# Single changes in a nanobody directed at nucleoside 2-deoxyribosyltransferase

The binder covers a surface of nucleoside 2-deoxyribosyltransferase, from a Chloroflexota bacterium, that is formed by two helices, the short loops that follow them and both ends of the chain. Charged side chains project from the helices, while the loops expose small residues, proline rings and backbone groups. All structures and outcomes described here are computational predictions, and none has been tested in the laboratory.

Target sequence: MPKIYVAGPLFTEGQRWLLERVDAVCQKAGFETYLPHRDAGLFDRDSDSSFFFQQDLRQLQEAAAVVAVLNGDDVDSGTAWEMGYFYAVKGGPIVGYVHDTRKPHPRAQLNPMVVGSLHALVHDLEALAEVLAGLKKA

Starting nanobody (VHH) sequence: QVQLQESGGGLVQAGGSLRLSCAASGTIVKLNYMGWYRQAPGKERELVAGINRRGVTNYADSVKSRFTISRDNAKNTVYLQMNSLKPEDTAVYYCAAYDWTEGLYEYWGQGTQVTVSS

Predicted complex (target, then binder):
Amino acid sequence: MPKIYVAGPLFTEGQRWLLERVDAVCQKAGFETYLPHRDAGLFDRDSDSSFFFQQDLRQLQEAAAVVAVLNGDDVDSGTAWEMGYFYAVKGGPIVGYVHDTRKPHPRAQLNPMVVGSLHALVHDLEALAEVLAGLKKA
Amino acid sequence: QVQLQESGGGLVQAGGSLRLSCAASGTIVKLNYMGWYRQAPGKERELVAGINRRGVTNYADSVKSRFTISRDNAKNTVYLQMNSLKPEDTAVYYCAAYDWTEGLYEYWGQGTQVTVSS
């Protein structure tokens, strides 16, 4: 069963809410998912960072695809790292999601290294579902 | 449909070597990534080694320098040479392969037991 690693910033309630909606679209498309704050928990200053790193890495190593939320002034550094790792090591599809009204054009502020790794870039949940349906046909 | 067949597992004394093989059969497909994963009793499954079509390799820290993954694209076969085996390497070893050329496909073998006695 192909599993999607759902990547994105999870520091605020709004960020986590968006990730949960992206995750739900992936599940509705028929994929199993790994969502770090749901499945591994939230990192805080009392947490062992090595534990979270190892948990997320294990799941990324088993993932068949990555769906990454790229909202913000810059792509979250953890998200970018996960994308780079997956691209280099497995080379499977990475689907980017951007819905951020502060950006006049979705690609205008994204780093070329991020954009160049993407199988597809989508700007709403309906478009995400369409891309995932294409991947699920397999 | 692709089927993965592992071979080469067994019982070996600590310090010994084994070579695992995983042959893909069924249809002629481009397997974009192949890898070995292992699961010891009571533990989560973990990556051991992986290799993509371009020969880029990735290893778990616990097996670096002792294990070598290689691949024969013409035979759709991946190999894991395991040297300097330790009792903590005891596990069921699974072969996995991924293909995303025309959709997303994931394949797993049934696993092969490796037991390293002290």
């Amino acid at each position: 069963m192909p599993k999607i690693y759902v990547a994105g910033p999870l520091f605020t309630e709004g960020q986590r809410w968006l990730l949960e909606r992206v995750d739900a679209v992936c599940q509705k498309a028929g994929f199993e998912t790994y969502l770090p704050h749901r499945d591994a928990g939230l990192f805080d200053r009392d947490s062992d960072s090595s534990f979270f790193f190892q948990q997320d890495l294990r799941q990324l190593q088993e993932a068949a695809a990555v769906v990454a939320v790229l909202n913000g002034d810059d792509v979250d550094s953890g998200t970018a790292w996960e994308m780079g790792y997956f691209y280099a090591v497995k080379g499977g599809p990475i689907v980017g999601y951007v819905h951020d009204t502060r950006k006049p054009h979705p690609r205008a502020q994204l780093n070329p290294m991020v954009v160049g790794s993407l199988h597809a870039l989508v700007h709403d949940l309906e478009a995400l579902a369409e891309v995932l349906a294409g991947l699920k046909k397999a | 449909q692709v089927q993965l067949q592992e071979s080469g597992g067994g019982l070996v004394q600590a310090g010994g070597s084994l070579r695992l093989s995983c042959a893909a059969s069924g249809t002629i497909v481009k397997l974009n990534y192949m890898g070995w994963y292992r699961q010891a009793p009571g533990k989560e499954r973990e990556l051991v080694a992986g290799i993509n079509r371009r020969g880029v390799t990735n290893y778990a820290d616990s097996v670096k320098s002792r294990f070598t993954i290689s691949r024969d694209n013409a035979k759709n076969t991946v190999y894991l040479q395991m040297n300097s085996l330790k009792p903590e390497d005891t596990a069921v070893y699974y072969c996995a392969a991924y293909d995303w050329t025309e959709g997303l496909y994931e394949y797993w073998g049934q696993g092969t037991q490796v037991t390293v006695s002290s």

Residues are numbered sequentially along each chain, without an antibody numbering scheme. In the starting model, the binder's framework lies along one helix. Its E44 and R45 form salt bridges with the target's R58 and E62, respectively, while its Y37 and L47 meet the target's Q61 and E62 region. The binder's Y33 in CDR1 and N58 in CDR2 face the other helix, around the target's Y85, V89 and K90. CDR3 extends from the target's A64 across the K90 to P93 loop to the chain ends.

Each candidate carries one change and is compared with the template, meaning the best design up to that point.

## CDR3 and the ends of the target chain

The first candidate carries L104I in CDR3, and the predicted verdict is a gain. The original leucine rests against the target's P2, A64 and P93, and its backbone forms a hydrogen bond with that of the target's L135. Isoleucine retains this bond and the contacts with both prolines, gives up A64, and packs against F31 and L135. The two side chains have the same volume and both are nonpolar, so the gain probably comes from shape, with the earlier branch of isoleucine fitting this hydrophobic patch more closely. L104I is carried forward in the template.

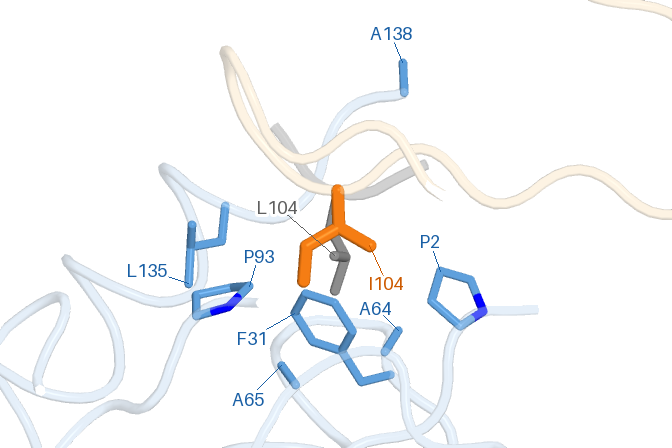
L104I is shown with the old side chain in gray, the new one in orange and target residues, including P2, F31, P93 and L135, in blue. The close-ups each come from a single predicted structure, whose polar contacts are dashed; the description keeps to bonds found in a majority of the models.

The next change is Y105D, and the computed outcome for binding is a decline. In the template, the binder's Y105 lies against K137 in the target's C-terminal tail. Aspartate keeps that contact and adds a salt bridge, but the rest of the interface shifts. The binder's Y98 moves its backbone hydrogen bond from the target's E62 to A64, and W100 moves its own from A64 to G91. The binder's I104 picks up A64, while Y33 loses V89. A salt bridge to a lysine near the chain end is likely to be exposed to water and worth little, perhaps too little to offset this rearrangement. The template keeps Y105.

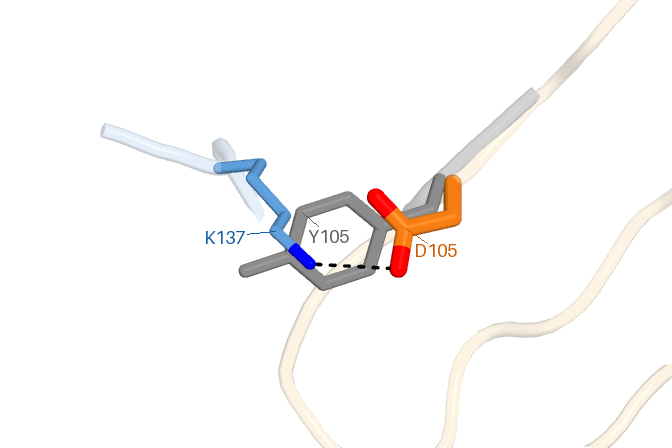
Y105D is shown beside the target's K137.

The Y105W candidate is predicted to bind about as well as the template. Tryptophan lies against the target's K137 just as tyrosine does, with no other difference in contacts. Either ring offers a flat face to the long lysine side chain, and the larger one apparently finds nothing more to cover. The change is not adopted.

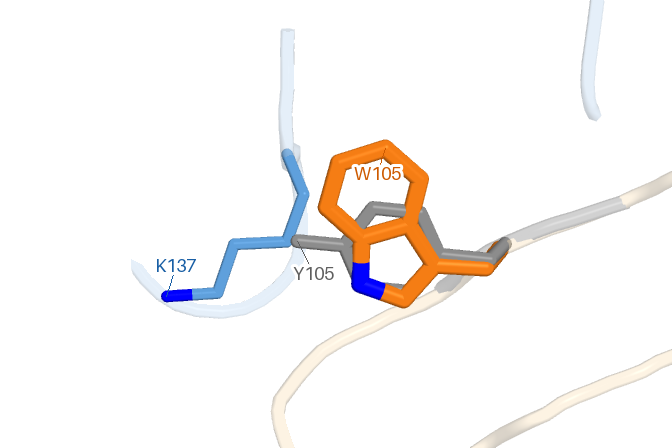
Y105W is shown with the target's K137.

## The CDR loops along K90 and the C-terminal tail

In the model, Y98V is a large loss for binding. The binder's Y98, in CDR3, packs against the target's A64 and K90 and forms hydrogen bonds with K90 and the backbone of E62. Valine makes no lasting contact with the target. The nearby W100 of the binder also loses its hydrogen bond to the A64 backbone and its packing on K90. Valine seems too short to span the gap, and removing the ring may leave W100 without support. The template stays as it is.

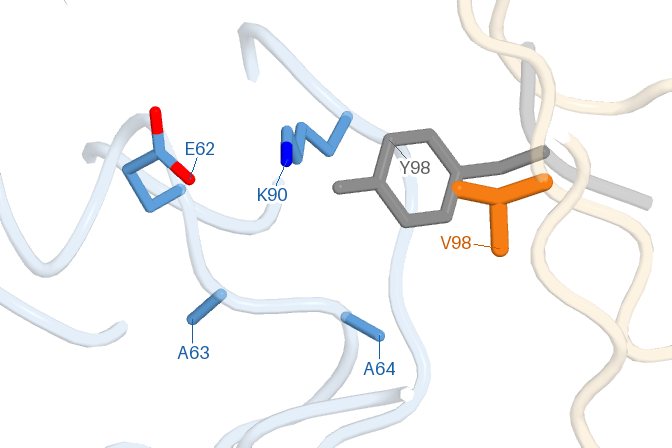
Y98V is shown with the target's E62, A63, A64 and K90.

For N32L in CDR1, the predicted verdict is a heavy loss. The asparagine only grazes the target's K90, and leucine has no persistent contact with the target. Elsewhere, the hydrogen bond from the binder's Y98 to the target's E62 backbone disappears. These small differences do not account for so large an effect. Asparagine may help to set the shape of the binder's own loops, although the contacts cannot establish this. N32 is retained.

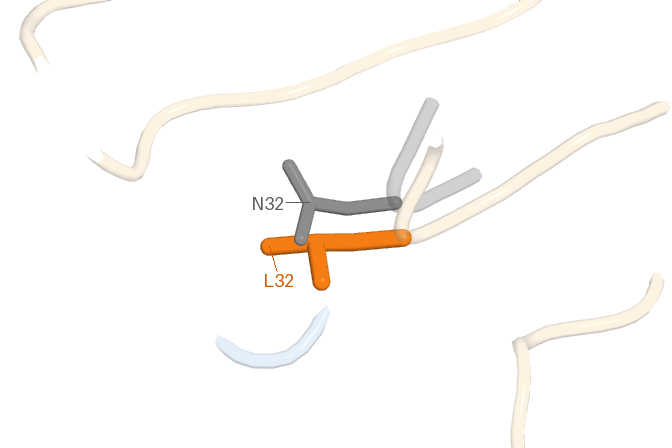
N32L is shown alone, with no target residue near enough to be drawn.

G103Y is introduced in CDR3, and the computed outcome is essentially unchanged binding. Glycine brushes the target's G134, L135 and K137, whereas tyrosine packs along L135, K136 and K137. There is evidently room for a ring, but added contact with the end of the chain brings no predicted benefit, possibly because that segment is exposed and mobile. The template keeps the glycine.

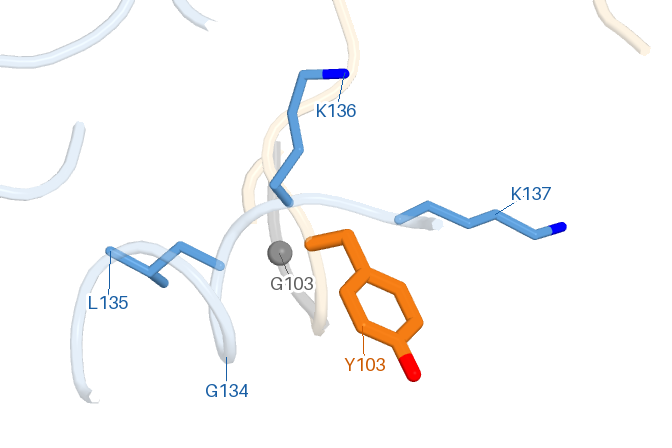
G103Y is shown with the target's G134, L135, K136 and K137.

The Y33P candidate is predicted to bind far worse than the template. The binder's Y33 covers the target's V89 and K90, where its ring can meet both the valine and the hydrocarbon portion of the lysine. With proline, the model cannot place the binder with confidence, so no new contacts can be described. Proline removes the ring and also constrains the backbone, and this candidate alone cannot separate the two effects. It is set aside.

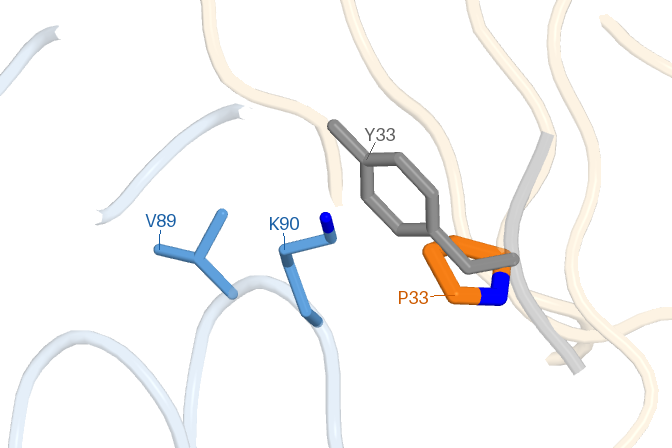
Y33P, overlaid on the template's pose, is shown with the target's V89 and K90.

Y33N is also a severe loss for predicted binding. Again, the tyrosine's packing on the target's V89 and K90 gives way to an uncertain placement of the whole binder. Asparagine does not restrict the backbone as proline does, so the simplest explanation for both results is the missing aromatic surface, which a small polar amide cannot supply. Y33 stays in the template.

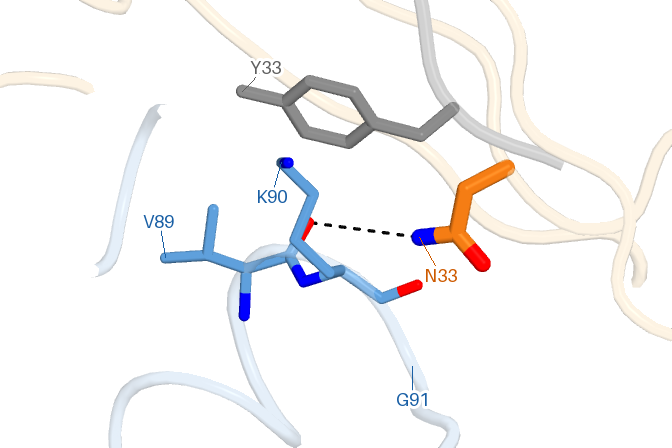
Y33N is shown with the target's V89, K90 and G91.

For Y105R, back in CDR3, the predicted verdict is a loss. Where tyrosine lies against the target's K137, arginine contacts the terminal A138. The binder's Y98 trades its hydrogen bond to the E62 backbone for bonds to the backbones of A64 and G92. Its W100 also bonds to G92, while losing the A64 bond and the packing on K90. Repulsion from K137 could contribute, but it would not explain the decline with aspartate. A reading that fits all three substitutions is that an uncharged aromatic residue here holds CDR3 in register, whereas either charge lets it shift. The template is unchanged.

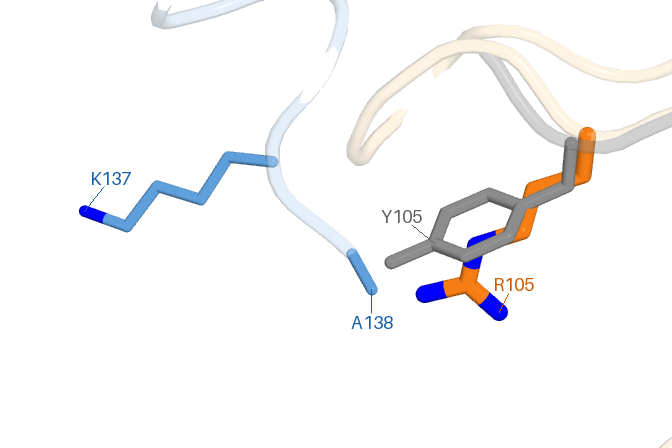
Y105R is shown with the target's K137 and A138.

## Contacts around P93, Y85 and P2

W100F is made in CDR3, and the computed outcome is a steep decline. Tryptophan lies across the target's K90, G91, G92 and P93 and forms a hydrogen bond with the backbone of A64. Phenylalanine still covers the glycines and the proline, but it loses K90 and has no ring NH to donate a hydrogen bond. The binder's I104 gains contact with A64, while the bonds from its N58 to the target's Y85 and from its Y98 to the E62 backbone are lost. Aromatic character alone thus appears insufficient. The breadth of the indole, its NH or both probably matter, and W100 is kept.

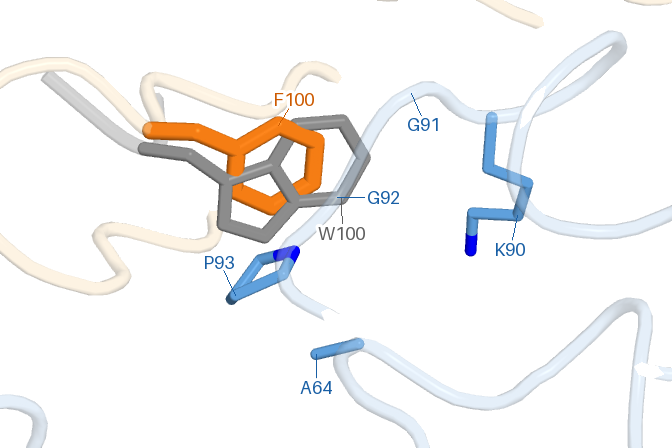
W100F is shown with the target's A64, K90, G91, G92 and P93.

The I104E candidate is expected to bind much worse than the template. Isoleucine sits among the target's P2, F31, P93 and L135, with a backbone hydrogen bond to L135. Glutamate yields no reliable model of the complex. A carboxylate in this patch would have to shed water without a charged partner among those residues, which plausibly explains why it fares so much worse than leucine or isoleucine. I104 remains.

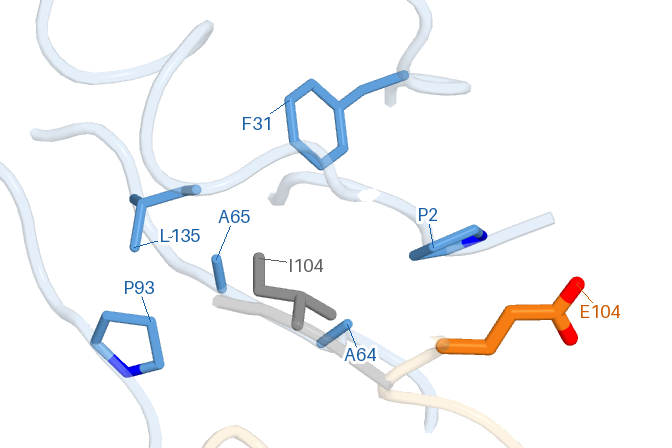
I104E, overlaid on the template's pose, is shown with target residues including P2, F31, P93 and L135.

N58L in CDR2 is, by prediction, a major loss for binding. The asparagine forms a hydrogen bond with the target's Y85 and packs against V89. Leucine, similar in size but nonpolar, keeps the V89 contact and cannot make the bond. The binder's Y33 also loses its contact with V89. The amide therefore seems to help position this side of the binder on the helix, and the template retains it.

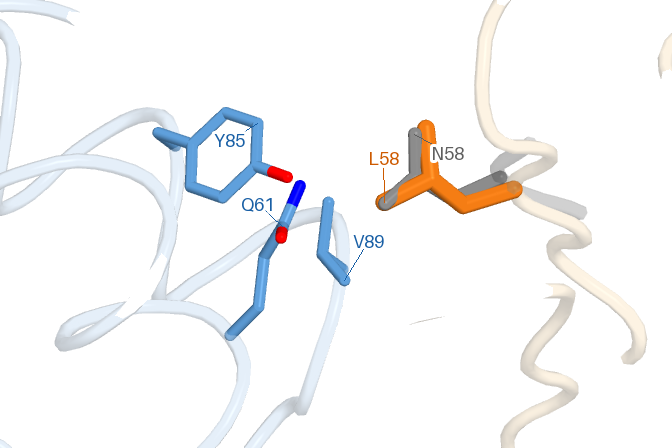
N58L is shown with the target's Q61, Y85 and V89.

For E106F in CDR3, the predicted verdict is a large loss. Glutamate packs against the target's P2, and with phenylalanine the binder has no well-defined position on the target. Aromatic rings often stack favorably on proline, so that one contact does not explain the result. The ring may be too bulky here, or the negative charge may be useful near the target's N-terminus. The change is not kept.

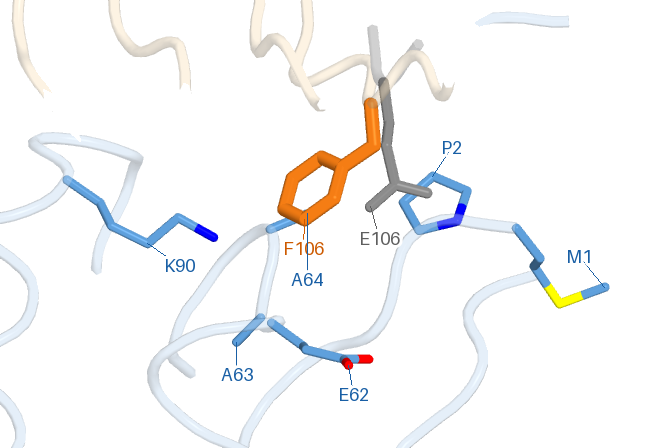
E106F, overlaid on the template's pose, is shown with target residues including M1, P2, E62 and A64.

E106H is tried at the same position, and the computed outcome is another sharp decline. In place of the glutamate's contact with the target's P2, there is again no trustworthy arrangement of the two proteins. Histidine is smaller and more polar than phenylalanine, so hydrophobicity alone is an unlikely cause. Both substitutions replace a flexible, acidic side chain with a rigid ring, leaving open whether charge or shape matters more. The template keeps E106.

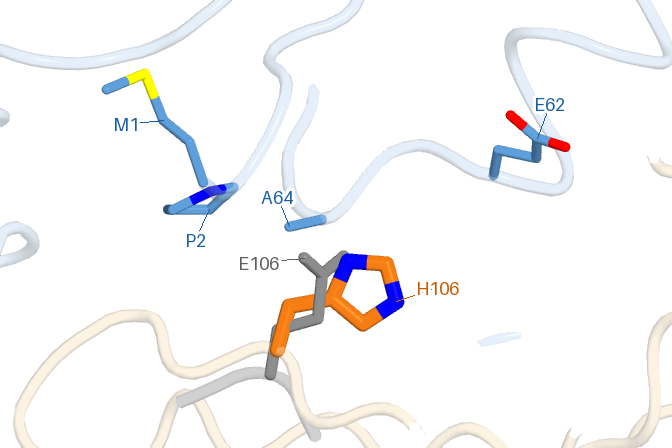
E106H is shown with the target's M1, P2, E62 and A64.

## The surface between A64 and K90

The Y98W candidate is predicted to bind better than the template. Tyrosine packs against the target's A64 and K90 and forms hydrogen bonds with K90 and the E62 backbone. Tryptophan preserves the packing on both residues and makes neither bond. Taken with the large loss for valine, this suggests that the position depends more on filling the space with a broad ring than on the tyrosine hydroxyl. Y98W is carried forward.

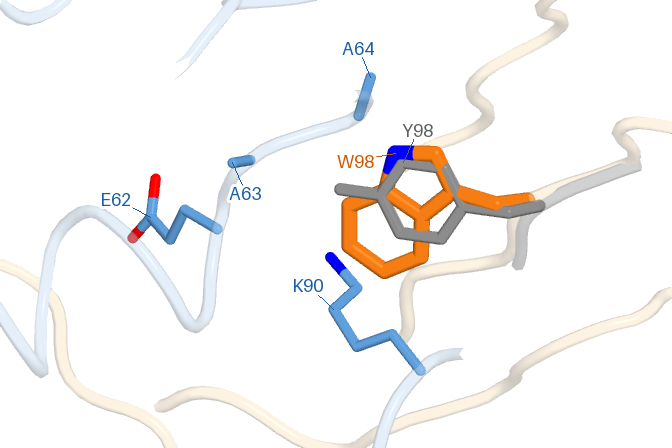
Y98W is shown with the target's E62, A63, A64 and K90.

## The complete interface

The best design combines L104I and Y98W. It is predicted to bind better than the starting nanobody, and its interface is modelled with confidence.

Final nanobody sequence: QVQLQESGGGLVQAGGSLRLSCAASGTIVKLNYMGWYRQAPGKERELVAGINRRGVTNYADSVKSRFTISRDNAKNTVYLQMNSLKPEDTAVYYCAAWDWTEGIYEYWGQGTQVTVSS

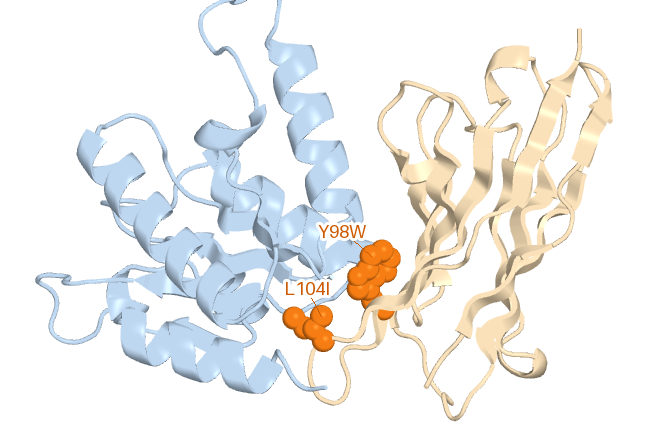
The final complex is shown with the target in pale blue, the binder in pale orange and the side chains changed by L104I and Y98W as orange spheres.

The predictions favor a binder that covers the target's A64 and V89 to P93 with broad aromatic side chains. These are tyrosine at binder position 33, tryptophan ahead of tyrosine at 98, and tryptophan at 100, where it also bonds to the target's backbone. The hydrophobic patch of P2, F31, P93 and L135 favors a branched aliphatic residue at binder position 104, with isoleucine the best of those tried.

The predictions also favor keeping the binder's N58 as a hydrogen-bond partner for the target's Y85, and keeping N32 and E106, although their roles are less clear. The framework contacts with the target's R58, Q61 and E62 persist in the final model, but no candidate tests their contribution.

Smaller side chains at binder positions 33, 98 and 100, leucine at 32 or 58, an acid at 104, either charge at 105 and a ring at 106 are all disfavored. Extra aromatic bulk at 103 or 105, against the target's C-terminal tail, is tolerated but brings no predicted gain.